This site asks an antibody to handle charge and grease together. The target, a bacterial DUF3791 domain-containing protein, presents a glutamate-rich helical stretch beside a patch of leucine, valine and methionine side chains. Nothing here is measured in the lab: structures and outcomes alike are computed predictions.

Target: MTANPILLQKKYSRVIECFAKQQGLSLDAALDFFYHSQVYQLIRDGVSDMHCMSDAYLAEELKQEYEEKVPVNEVVKEKTK

Starting Fv: VH: QVQLVQSGAEVKKPGSSVKVSCKASGGRSKRKLFSWVRQAPGQGLEWMGWILTDNGNTNYAQKFQGRVIITADESSNTAYMELNSLKSEDTAVYYCAKSSYLKLPPSRPVPLYDRMIWGQGTMVTVSS VL: DIVLTQTPLSLPVSLGDQASISCRSSQSLLYSNGNSQLHWYLQKPGQSPKLLIYKASNRASGVPDRFSGSGSGTDFTLKISRVEAEDLGVYFCSQTGPDFSLTFGAGTKLELK

Predicted complex (target, then binder):
Amino acid sequence: MTANPILLQKKYSRVIECFAKQQGLSLDAALDFFYHSQVYQLIRDGVSDMHCMSDAYLAEELKQEYEEKVPVNEVVKEKTK
Amino acid sequence: QVQLVQSGAEVKKPGSSVKVSCKASGGRSKRKLFSWVRQAPGQGLEWMGWILTDNGNTNYAQKFQGRVIITADESSNTAYMELNSLKSEDTAVYYCAKSSYLKLPPSRPVPLYDRMIWGQGTMVTVSS
Amino acid sequence: DIVLTQTPLSLPVSLGDQASISCRSSQSLLYSNGNSQLHWYLQKPGQSPKLLIYKASNRASGVPDRFSGSGSGTDFTLKISRVEAEDLGVYFCSQTGPDFSLTFGAGTKLELK
């Protein structure tokens, strides 16, 4: 089942905005992290219907990956941008 | 900057048990998948099992089912592997490895493989 | 019950040589999204394994571009374009099952002639 490309891009935008708001990140920082994330790859590839989950669900998964990959001192730098 | 530090080397007699600890430090993620892998001298790597720290679920390799107990203490960020009824062939270096994980619907874990880190290893010698 | 068969088990080289290591799976590791859950590790003497390649062809952070992985389904290859002294050790392929159990190949020892 291939997701509609336009709807998928709108989905990405909503997830990025949700993640950025929850973490207090700039949209640019959140966008950069999302497109380099495993969460993005899972949504893009349609793994286990990940693309059908709510924006909040996907933002929470993105947060878990962010907390694993980005040290606390780098988090502070991204928030001050 | 996440580090895994394992407990020290142990010498055990056949029929006894060993419990190896693995402490994670420096990480922010609360979801941890701890795997235990052993390596007998001059041999390859052998997976023993894993534990998920957020729900306590375990999965054991069939070879070790009934002899291995993997636990975790969330308050100390420490995982434990206990191997019972030791035999000489259990002489090996025991490694822990850790990754965070994502949840696929409905709740299936998927490790972040590019972020899997390994402890230094614990030599367990079983001799009579 | 997936078996990973590595060849060769020992690979003598000179520094600067090209090296190629094979891993064959008894069952397809190909997922519906086109990814294969096949990984490569290097273990140097006295050290824990270190990830080199994940999902058949993706280099882990900090891994030099002289390392490349290829293959899909059942047949996978790790190539080193120019062997350096720091590359010596034992290379393992590994696969991840749907329950995140792990399987390892027997290893390939890359050593000087």

Numbering is sequential along each chain. Binder residues are marked VH or VL, and unmarked residues are the target's. Each candidate is built on and compared with the incumbent, the best design so far.

## Candidate 1: VH P105F/R115D

In CDR-H3, VH P105 rests on target M50 and M53, and VH R115 on E68 and K69. The predicted interaction is greatly weakened, with no reliable pose. Phenylalanine may be too bulky, or aspartate may repel E68.

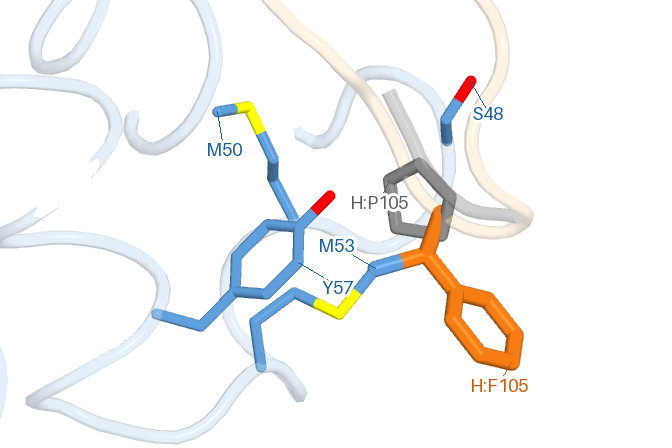
VH P105F near target M50 and M53, with old side chains gray, new ones orange and target residues blue. Dashes in these pictures mark polar contacts in a single prediction; the description keeps to bonds found in a majority of the models.

## Candidate 2: VH L102I/K103P

VH L102 contacts target Q38, V39 and E61, while the VH K103 backbone hydrogen-bonds to Y57 and E61. According to the model, binding drops sharply. Docking becomes uncertain, plausibly because proline cannot donate a backbone hydrogen bond, though isoleucine's branching could contribute.

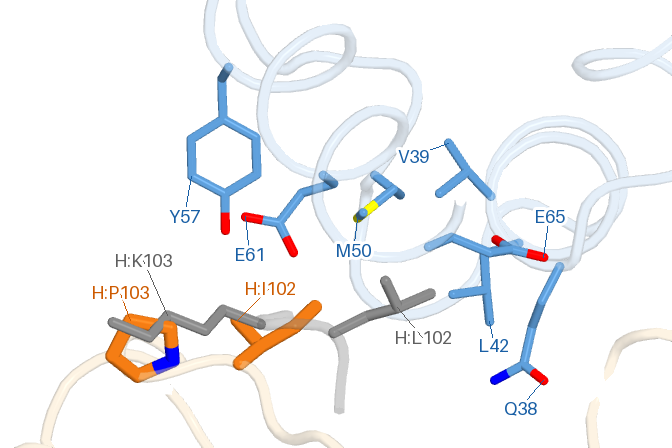
VH L102I/K103P overlaid on the incumbent's pose, near target V39, Y57 and E61.

## Candidate 3: VH L104K/L112F

VH L104 sits against target L42, V47, S48 and M50, and VH L112 against Q38, E65 and E68. Here the predicted binding is far worse, without a credible pose. Charge in a greasy patch is the likelier culprit, but phenylalanine may also crowd its neighbours.

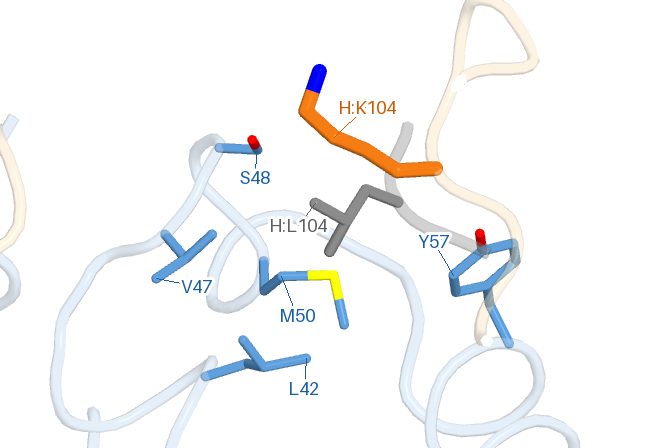
VH L104K near target L42, V47 and M50.

## Candidate 4: VH R108Q with VL N33G

VH R108 grazes target S48, and VL N33 in CDR-L1 lies against D45 and V47. This variant should bind more tightly, and becomes the incumbent. The glutamine finds no steady partner, the glycine only brushes D45 and V47, and VH L104 loses M50. These contacts do not explain the gain.

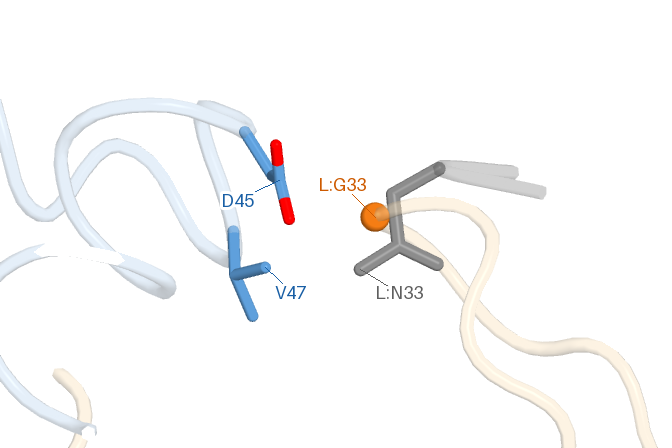
VL N33G beside target D45 and V47.

## Candidate 5: VH R115K

VH R115 leans on target E68 and K69. With lysine, the predicted interaction is preserved, and the incumbent stays. Both contacts persist, and the VH S100 backbone gains a hydrogen bond to E68. Either long, basic side chain seems to serve.

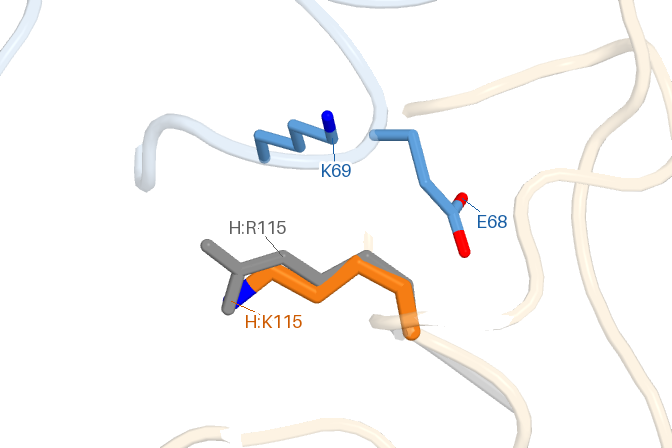
VH R115K beside target E68 and K69.

## Candidate 6: VH S100R with VL G33N

VH S100 touches target E68, and VL G33 skims D45 and V47. In the model, this pair greatly decreases binding and leaves no dependable pose. The starting design accommodates that asparagine, so suspicion falls on arginine, perhaps too large despite its complementary charge.

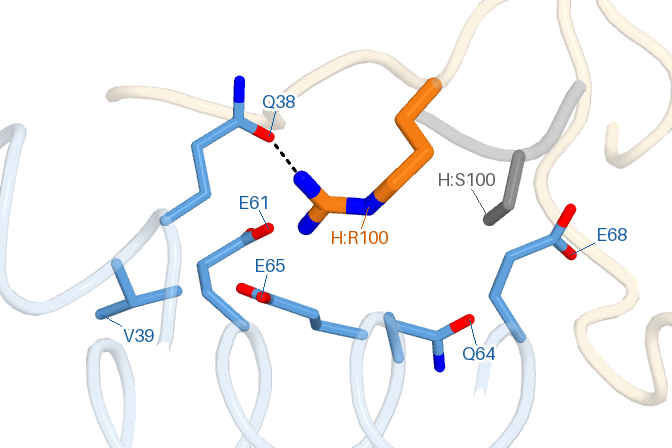
VH S100R near target Q64, E65 and E68.

## Candidate 7: VH S29R with VL S32I

VH S29 in CDR-H1 meets target E68, while VL S32 lightly touches V47 and S48. The prediction is much poorer binding, with no settled placement. Either serine may occupy a space too tight for its replacement.

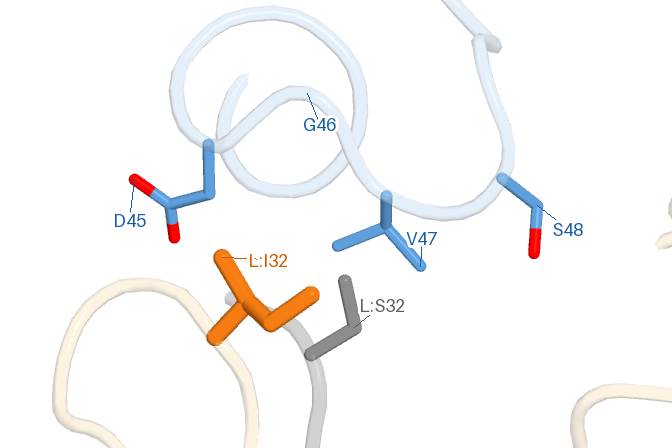
VL S32I overlaid on the incumbent's pose, near target V47 and S48.

## Candidate 8: VH S100R/L102W

VH S100 sits against target E68, and VH L102 against Q38, V39 and E61. This variant should bind far less tightly, and it yields no trustworthy pose. Arginine again looks unwelcome, although tryptophan could overfill the leucine's space by itself.

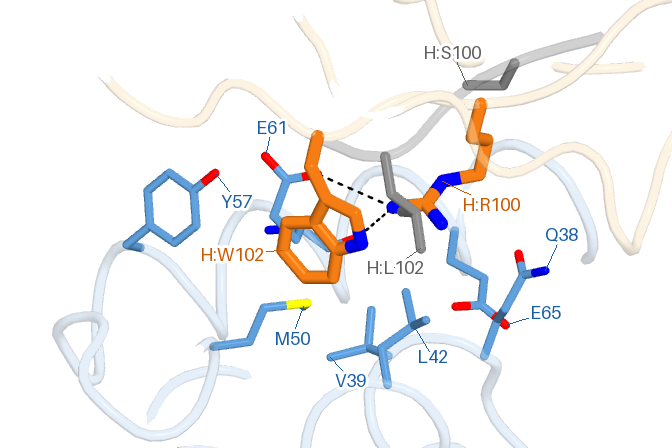
VH S100R/L102W near target Q38, V39 and E61.

## Candidate 9: VH R31G

VH R31 forms a salt bridge with target E61 and lies along Q64. The modelled interaction is severely weakened, and the complex is no longer well defined. This lone replacement suggests that the ion pair anchors CDR-H1, though glycine may also loosen the loop.

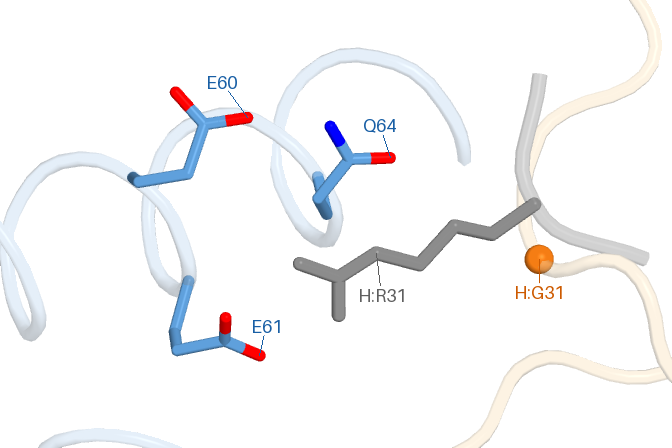
VH R31G overlaid on the incumbent's pose, near target E61 and Q64.

## Candidate 10: VH R28N

VH R28 contacts target E67 and V72 and hydrogen-bonds to the V70 backbone. According to the model, asparagine decreases binding. It holds no steady contact, probably for lack of reach, and the pose shifts. VH L104 gains V39, M50 and Y57, but VH S29 and VH K98 lose E68, and VH L102 loses E61.

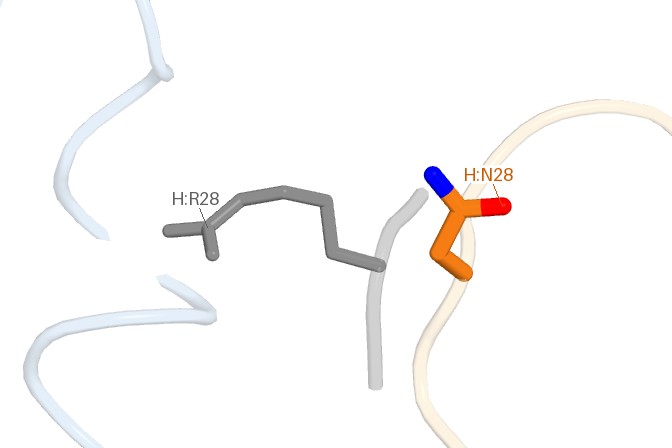
VH R28N with the old binder overlaid on the new pose and no target residue close enough to draw.

## Candidate 11: VH P105N with VL K55L

VH P105 rests on target M53, and VL K55 in CDR-L2 brushes Q38 and Q41. Predicted binding comes out about the same, so neither replacement is kept. The asparagine makes a backbone hydrogen bond to Y57, perhaps offsetting the lost packing, and the leucine grazes L42. Proline appears dispensable here.

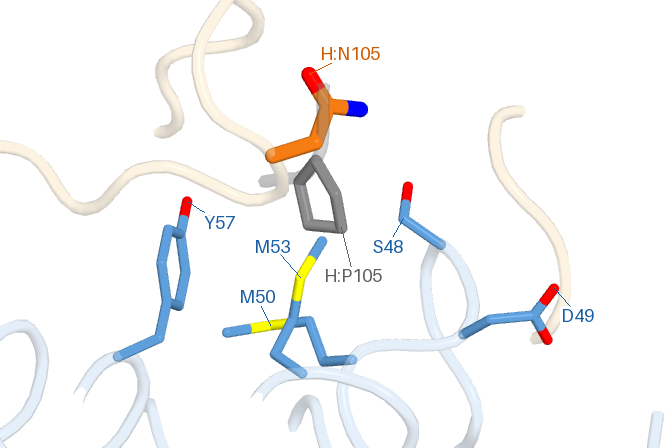
VH P105N near target M53 and Y57.

## Candidate 12: VH S100G

VH S100 lies against target E68. The glycine variant should bind more tightly, and takes over as incumbent. Its backbone hydrogen-bonds to E68, and VL N35 gains a hydrogen bond to D45. Removing the side chain probably eases the main chain's approach, which fits the poor showing of both arginine variants.

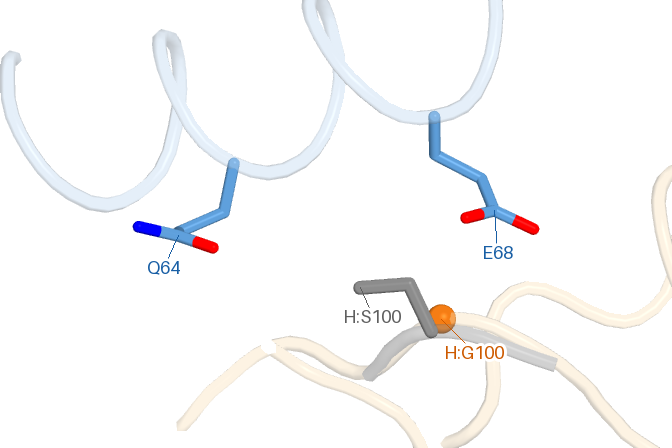
VH S100G beside target Q64 and E68.

## Candidate 13: VH L102D/Y113T

VH L102 nestles against target Q38, V39 and E61, whereas VH Y113 only grazes Q38. The computed interaction is much weakened, with no convincing pose. Aspartate would suit neither nonpolar V39 nor acidic E61, though the tyrosine may have been supporting the loop.

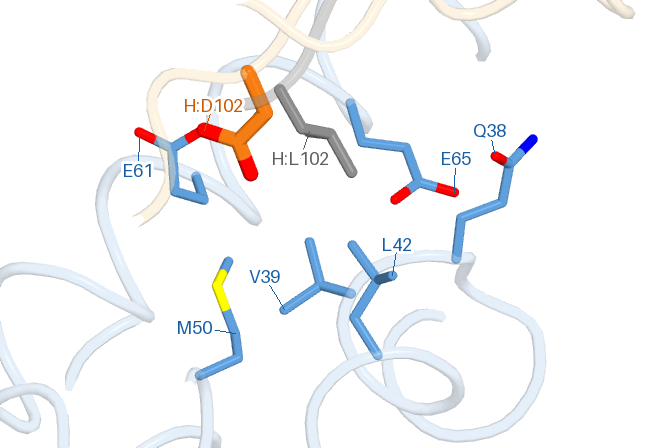
VH L102D overlaid on the incumbent's pose, near target Q38, V39 and E61.

## Candidate 14: VH R31A with VL S32A

VH R31 pairs with target E61 and touches Q64, and VL S32 skims G46, V47 and S48. The model has binding falling steeply, without a reliable pose. Alanine, like glycine, removes the salt bridge, which could suffice whatever the VL replacement does.

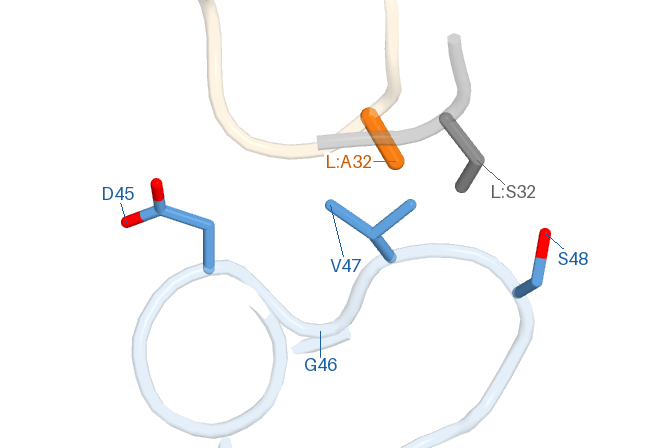
VL S32A overlaid on the incumbent's pose, near target G46, V47 and S48.

## Candidate 15: VH P106G with VL F100N

Neither VH P106 nor VL F100, in CDR-L3, steadily touches the target. Predicted binding is better, making this the incumbent. The new residues make no steady contact either. VL S32 settles onto V47 as VH L104 leaves it, and VL N35 loses its bond to D45. The benefit may come indirectly, through loop conformation.

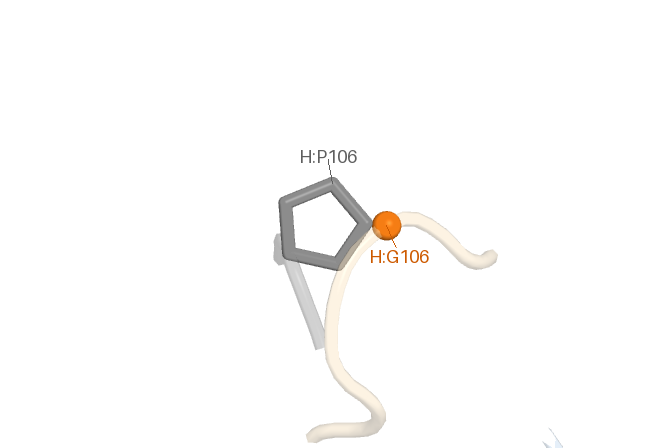
VH P106G, with no target residue close enough to draw.

## Candidate 16: VH S99Y/R115K

VH S99 brushes target E68, and VH R115 lies on E68 and K69. This variant should bind about as well as the incumbent, which stays. Tyrosine still only grazes E68. Lysine leaves E68 and hydrogen-bonds to the K69 backbone, perhaps compensating as VH D114 loses its salt bridge to K69 and VL S32 loses V47.

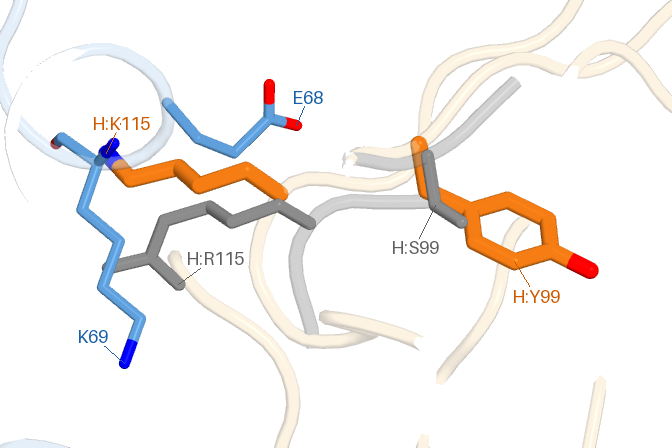
VH S99Y/R115K near target E68 and K69.

## Candidate 17: VH Y101M/L112I

VH Y101 has no steady target contact, while VH L112 fits against Q38, E65 and E68. The predicted interaction is greatly weakened, and docking is unresolved. Isoleucine may fit badly, as phenylalanine may have done, or the tyrosine may brace CDR-H3.

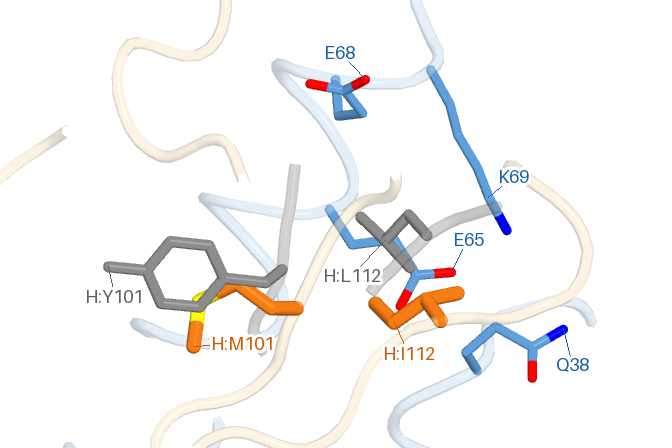
VH Y101M/L112I near target Q38, E65 and E68.

## Candidate 18: VH R115K with VL S36N

VH R115 contacts target E68 and K69, and VL S36 has no steady partner. The model leaves binding essentially unaffected, and the incumbent stands. Lysine again bonds to the K69 backbone, and asparagine stays clear of the target. The VH D114 salt bridge, the VL S32 contact with V47 and a VL K55 hydrogen bond to Q38 disappear, apparently at little net cost.

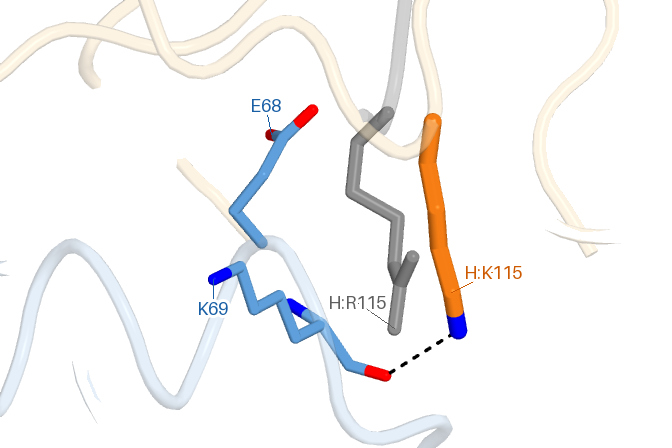
VH R115K beside target E68 and K69.

## What the target wants

The best design is candidate 15, carrying VH S100G/P106G/R108Q and VL N33G/F100N. It has a confidently modelled interface and is predicted to bind far better than the start.

Final Fv: VH: QVQLVQSGAEVKKPGSSVKVSCKASGGRSKRKLFSWVRQAPGQGLEWMGWILTDNGNTNYAQKFQGRVIITADESSNTAYMELNSLKSEDTAVYYCAKSGYLKLPGSQPVPLYDRMIWGQGTMVTVSS VL: DIVLTQTPLSLPVSLGDQASISCRSSQSLLYSGGNSQLHWYLQKPGQSPKLLIYKASNRASGVPDRFSGSGSGTDFTLKISRVEAEDLGVYFCSQTGPDNSLTFGAGTKLELK

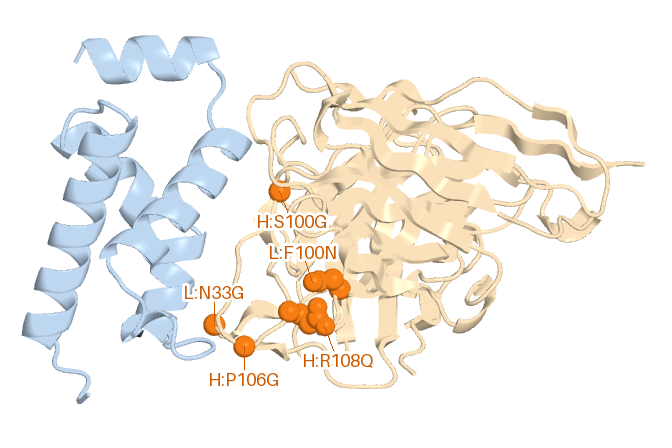
The final complex, with the target pale blue, the binder pale orange and side chains changed from the start as orange spheres.

The predictions favor long, basic side chains along the acidic stretch: VH R31 at E61, VH R28 reaching E67 and the V70 backbone, and VH K98 at E68. At VH 115, arginine and lysine serve about equally. Main-chain hydrogen bonds complete the polar face, with glycine preferred at VH 100 against E68, and VH K103 meeting Y57 and E61.

They also favor keeping the leucines: VH L102 on V39, VH L104 on L42 and M50, and VH L112 among Q38, E65 and E68. Every candidate altering one fares far worse, though always alongside a second replacement. The paired changes at VH 106, VH 108, VL 33 and VL 100 help without any one earning the credit.

The predictions argue against shortening VH R28 or VH R31 and, less certainly, against bulk at VH 100, proline at VH 103 and charge in the nonpolar patch.